We started from a helical minibinder of 65 residues, modelled with its first and third helices resting against the large ribosomal subunit protein bL27 from Mycoplasma. Every structure and every effect described here came from computation, not from experiment.

The starting design: DERERQKYNFIVQTIRSVMADYGYDEEDERLVEELTRRAREALRNTDGIAEIVRVAREVAEAALQ

The target: MFDLQFFASKKGVGSTKNGRDSRPKYRGAKLSDGQFTNAGQIIYRQKGNVIYPGKNVGQGNDFTLFALKSGWVRYEPFGKGKKRVLVLENR

Structure prediction before any mutation:
Amino acid sequence: MFDLQFFASKKGVGSTKNGRDSRPKYRGAKLSDGQFTNAGQIIYRQKGNVIYPGKNVGQGNDFTLFALKSGWVRYEPFGKGKKRVLVLENR
Amino acid sequence: DERERQKYNFIVQTIRSVMADYGYDEEDERLVEELTRRAREALRNTDGIAEIVRVAREVAEAALQ
């Protein structure tokens, strides 16, 4: 968890030669429906609420969904055209 | 500062989840704050979300059993 990287760089100053990892962070499911997760693992990355947090699922300020306890990931319908993800204690 | 706010939010969400599992009112803010305080003490220099969630769970479970 060294997510403390503070990318406050100015254009054109020391950044024209970057040796940084340039791979963009991808969005989407990190864990599939039915997959086991440990507490604290990231389930889904998103820029807004495409998938909503359900039982045993927490959400960070960047809308990332993570497991609050160990269990099995389940995606399911949530209201009108929305989906949520939850973590079940049993399959 | 933003990192600390996010860490706090991970702890609180975990605490509320454990409280609900043990039959407590997850909106009992005094209990949330006390368990959060204990979890933060146990998480000195801890940075990983997985470790934060694990420790917060352990702290809350020990206190509520």

At the centre of the interface was the target's F66, surrounded by the binder's F10, I49 and V53. Along helix 1, the binder's N9 hydrogen-bonded to target N61, Q13 hydrogen-bonded to the backbone of target Q59, S17 leaned on target L68, and D21 made a salt bridge with target K69. From helix 3, R57 hydrogen-bonded to the backbone of target L68. Each mutation was made in the binder, on the running best, which at first was this starting design.

The first mutant was V53T, in helix 3, where the valine nestled against the target's A39, G40, F66 and L68. Introduced into this binder, V53T was a large setback for predicted binding. No reliable docked arrangement emerged. Threonine has nearly the shape of valine, so the likely cost was burying a hydroxyl against a largely nonpolar patch.

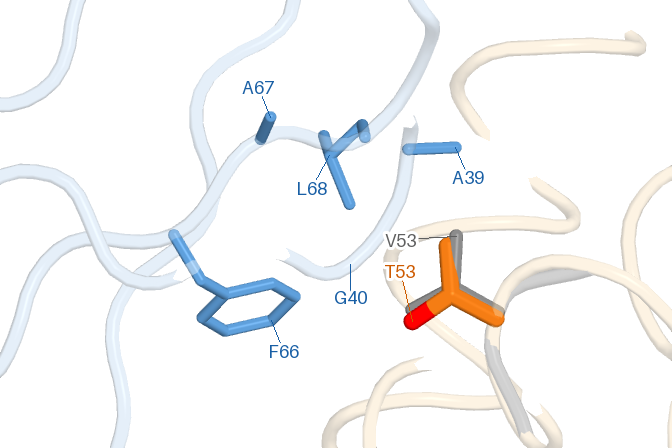
V53T laid onto the earlier design's pose, with the old side chain in gray, the new one in orange, and target A39, G40, F66, A67 and L68 in blue. Dashes in these pictures mark polar contacts in a single prediction; some don't hold up in repeat predictions, and the text doesn't count them.

E58A changed a helix 3 glutamate that had no lasting contact with the target. The binder with E58A was expected to bind far less avidly than the running best. Its placement became uncertain, a result the contacts did not explain.

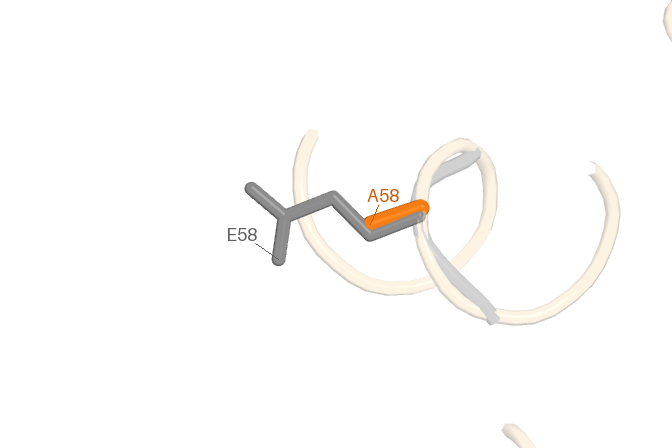
E58A laid onto the earlier design's pose, with no target residue near enough to draw.

A50V enlarged a helix 3 alanine that just grazed the target's A39 and G40. Set against the running best, it underperformed by a wide margin in the prediction. The mutant found no convincing way to sit on the target. Perhaps the helix passed too close to the target's loop to admit two more methyl groups.

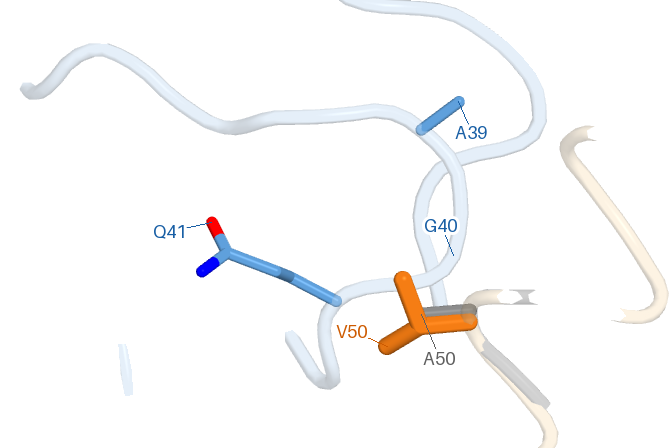
A50V overlaid on the earlier design's pose, beside target A39, G40 and Q41.

I49K put a lysine in place of the helix 3 isoleucine that lay against target F66. The complex with this mutant was predicted to hold together much less tightly than the running best. No dependable binding mode remained, probably because a flexible, charged side chain made a poor substitute for hydrocarbon beside the aromatic ring.

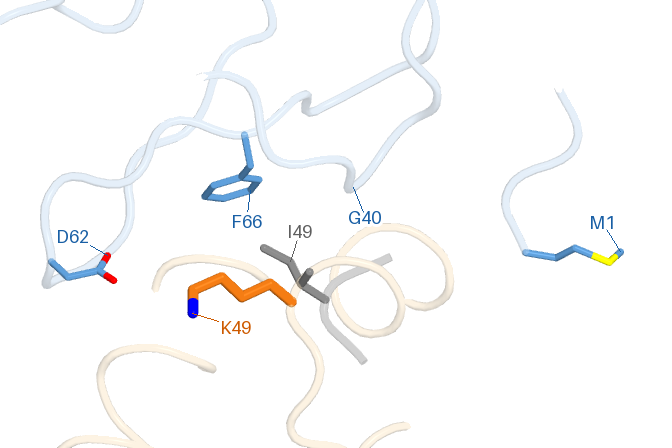
I49K with target M1, G40, D62 and F66.

T46F placed an aromatic ring in a binder loop, where the threonine made no regular contact with the target. The modelled interface after T46F was far less stable. The binder could not be placed with confidence, and the contacts offered no reason why.

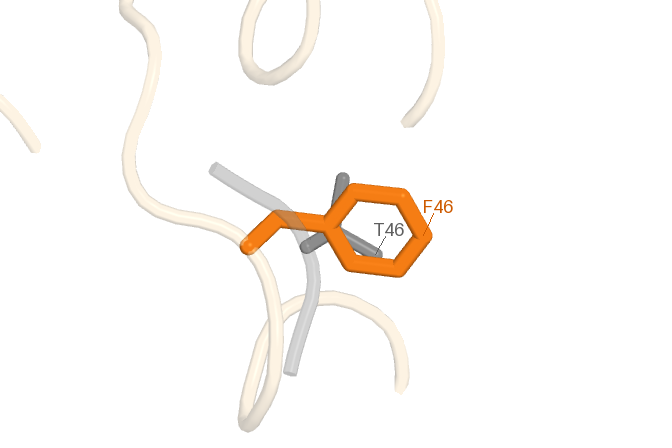
T46F, with no target residue close enough to show.

Q6R took us to helix 1, where the glutamine brushed the target's G60, N61 and D62. In this binder, it was a roughly neutral change for predicted binding, and we did not carry it forward. The arginine made no steady contact, even with the acidic target D62 nearby, which suggested that the glutamine's light touches contributed little in this design.

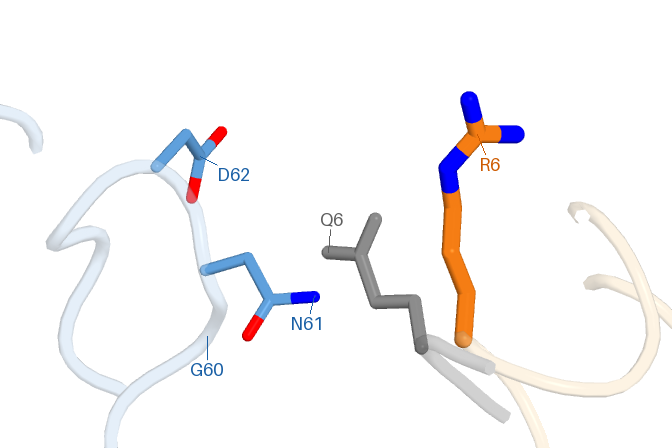
Q6R with target G60, N61 and D62.

V53A shortened the valine that met target A39, G40, F66 and L68. The binder with V53A was predicted to bind much less avidly than the running best. It had no well-defined position on the target. Removing two methyl groups presumably left a hollow in the middle of the interface.

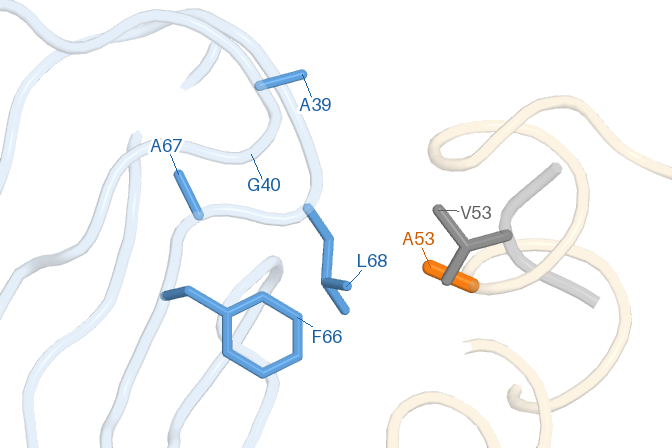
V53A with target A39, G40, F66, A67 and L68.

I11A trimmed a helix 1 isoleucine that had no consistent contact with the target. In the computed comparison, it greatly outperformed the running best and took its place. The alanine did not engage the target either, but its neighbour F10 now also pressed against target G60. The smaller side chain may have let helix 1 settle differently against the rest of the binder, and so against the target.

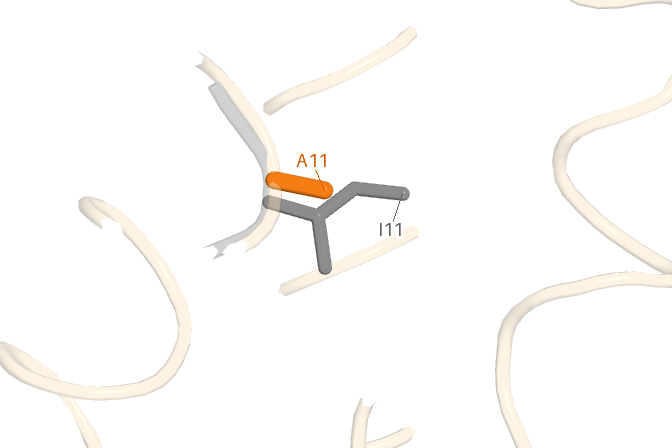
I11A, with no target residue within drawing range.

With I11A in place, Q6M replaced a glutamine that now only skimmed target N61. The resulting complex was computed to bind far less tightly than the running best. Methionine kept that faint touch, but the binder's N9 lost its hydrogen bond to target N61. A nonpolar neighbour may have unsettled this polar edge in a way that arginine, in the earlier design, had not.

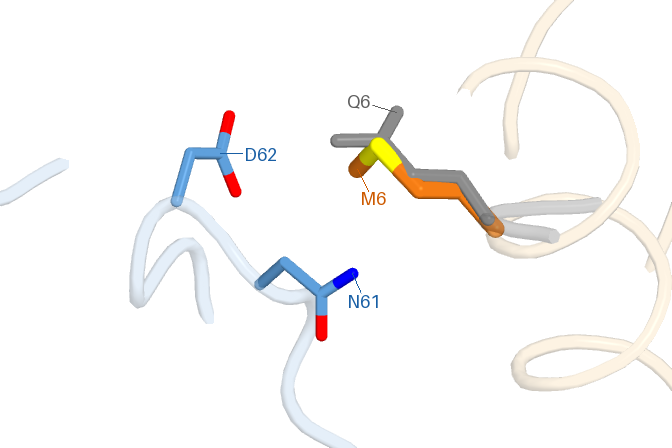
Q6M with target N61 and D62.

F10L exchanged the helix 1 ring that rested on target G60 and F66 for a leucine. The interface after F10L was less stable in the model. Leucine still met target F66 but no longer reached G60, and it may simply have fitted the space less well.

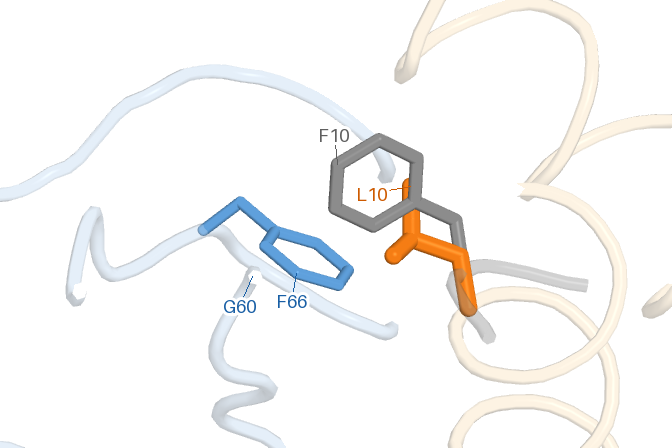
F10L with target G60 and F66.

F10I replaced that same phenylalanine, against target G60 and F66, with isoleucine. This was a large improvement for predicted binding, and the mutant, carrying both F10I and I11A, became the running best. Isoleucine kept the contact with target F66 and gave up G60, just as leucine had, while the binder's I49 came away from target G40. So the contacts did not explain the difference between the two isomers. Isoleucine branches closer to the backbone, and that shape may have suited the target's ring better.

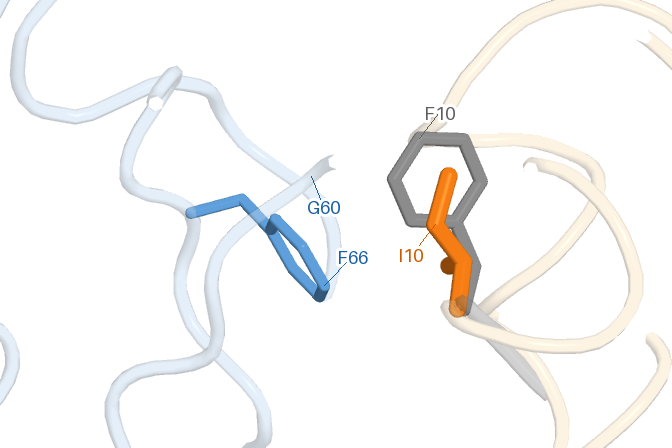
F10I with target G60 and F66.

R5N removed a helix 1 arginine that lightly touched target N61. The binder with R5N was expected to bind far less avidly than the running best. The asparagine made no lasting contact. So small a loss seemed insufficient as a cause, and the missing charge or asparagine's weak preference for helices may have contributed.

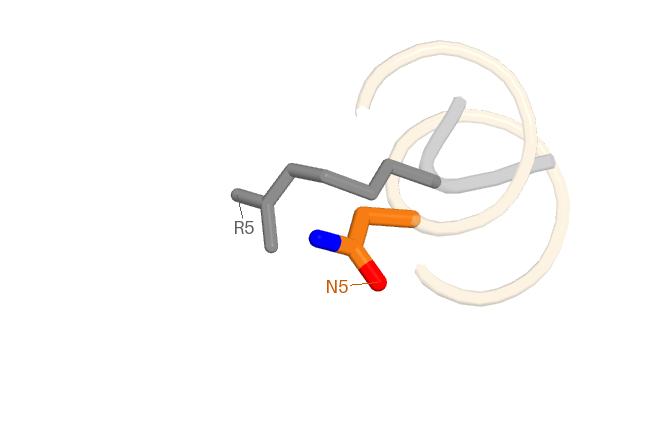
R5N, with no target residue near enough to appear.

T46V returned to the loop threonine, which still had no steady partner on the target. It about matched the running best in the prediction and was not kept. Valine also stayed clear of the target. Taken with T46F in the earlier design, this suggested that size or shape mattered more here than the hydroxyl.

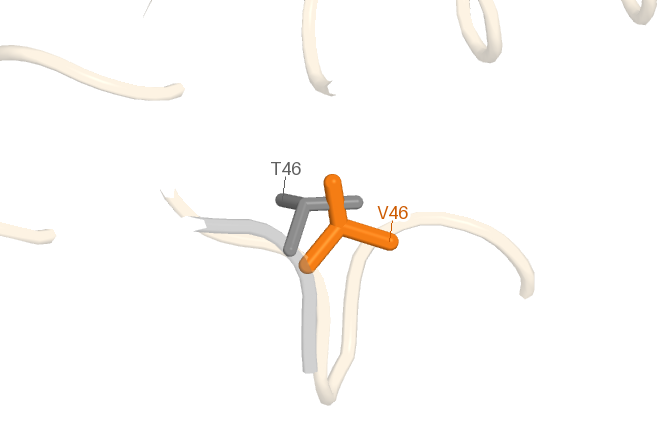
T46V, with no target residue close enough to draw.

T36V made the same exchange in helix 2, at another threonine without a regular target contact. This complex was predicted to bind about as tightly as the running best, so the threonine stayed. The valine did not engage the target, although the binder's N9 gained a hydrogen bond to the backbone of target Q59, and I49 regained its contact with target G40. Extra contacts did not by themselves make a better design.

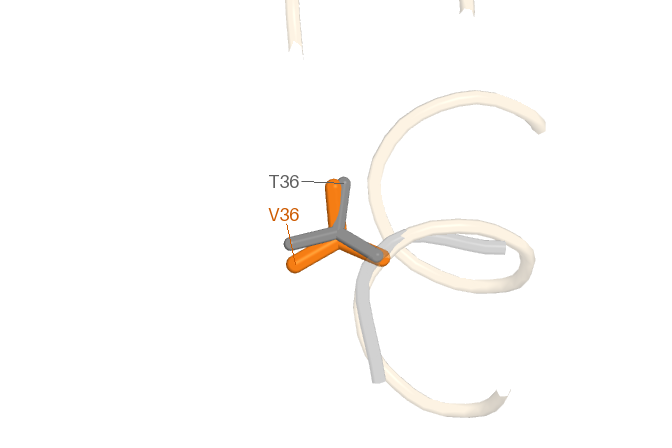
T36V, with no target residue in drawing range.

A50D introduced a charge at the helix 3 alanine, which now grazed only target G40. The modelled interface after A50D was much less stable. Aspartate made fuller contact with that glycine, but probably at the price of stripping water from a carboxylate with no positive partner. As with valine here, the extra bulk may also have crowded the target's loop.

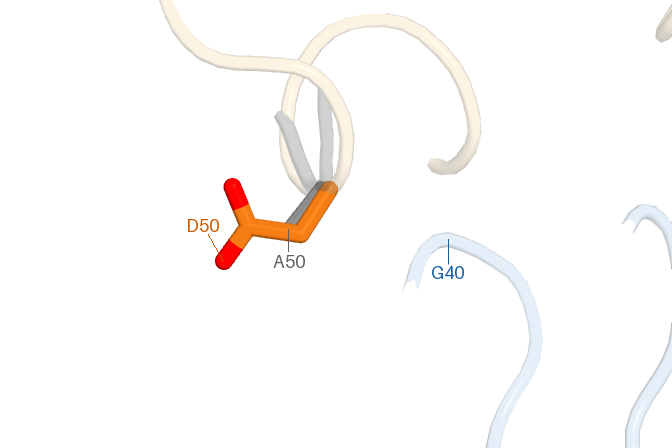
A50D beside target G40, with the old binder laid onto the new pose.

V53Y put a large aromatic side chain where the valine sat against target A39, G40 and F66. Introduced into this binder, it was a severe setback for predicted binding. No trustworthy pose was found, most likely because tyrosine overfilled a space that suited valine.

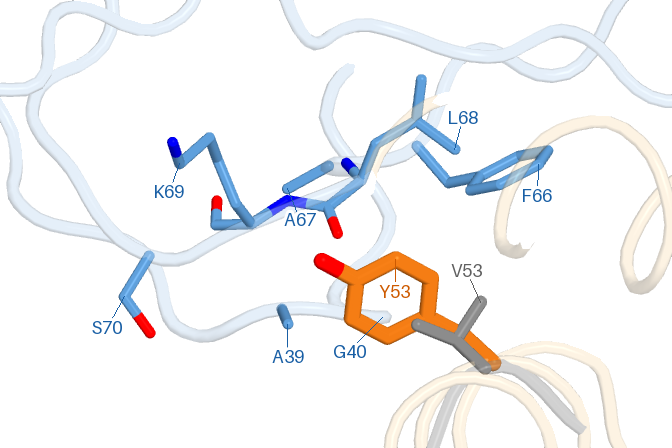
V53Y overlaid on the earlier design's pose, with target residues including A39, G40, F66 and L68.

D21R reversed the charge of the helix 1 aspartate that paired with target K69 and lay near the like-charged target E89. The binder with D21R was expected to bind far less avidly than the running best. It no longer docked in any definite way. Arginine might have paired with target E89, but trading the salt bridge to K69 for repulsion apparently counted for more.

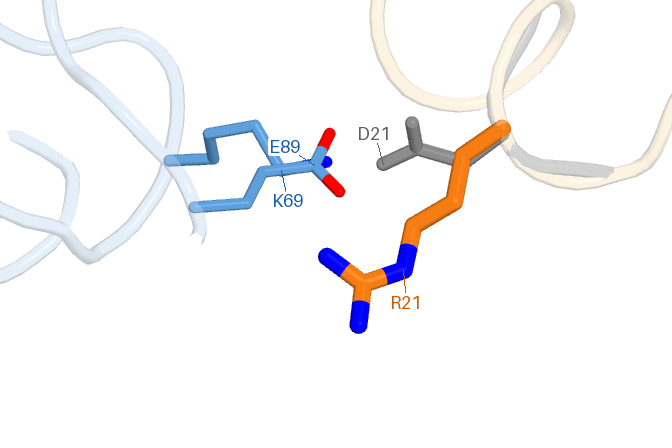
D21R laid onto the earlier design's pose, with target K69 and E89.

The best design overall therefore carried F10I and I11A. It was predicted to bind far better than the starting design, with a confidently modelled interface.

Its sequence: DERERQKYNIAVQTIRSVMADYGYDEEDERLVEELTRRAREALRNTDGIAEIVRVAREVAEAALQ

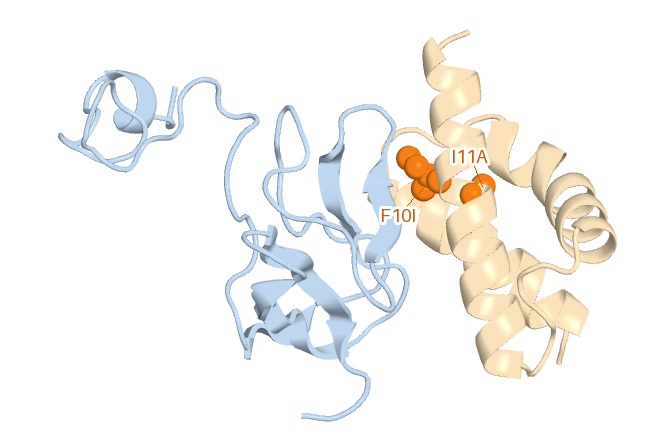
The whole final complex, with the target in pale blue, the binder in pale orange, and the side chains changed by F10I and I11A as orange spheres.

So what did this target want from a binder? The predictions favored closely fitted aliphatic side chains around its F66. In the final model these were the binder's I10, I49, which also met target I42 and T64, and V53, which also covered target A39 and G40. At binder position 10, isoleucine was preferred to phenylalanine, and phenylalanine to leucine. At 53, valine beat smaller, larger and more polar replacements. Alanine was favored at 50, close to target G40, and at 11, where its effect seemed indirect.

Around that core, the favored design kept an acidic residue at 21 facing target K69. It also kept S17 against target L68, and hydrogen bonds from N9 to target N61 and from Q13 and R57 to the target's backbone, though those four binder positions were never varied. The predictions argued against lysine at 49, added bulk or charge at 50, a positive charge at 21, and methionine at 6. They also counselled care where the binder hardly met the target, since R5N, T46F and E58A each carried a large predicted cost.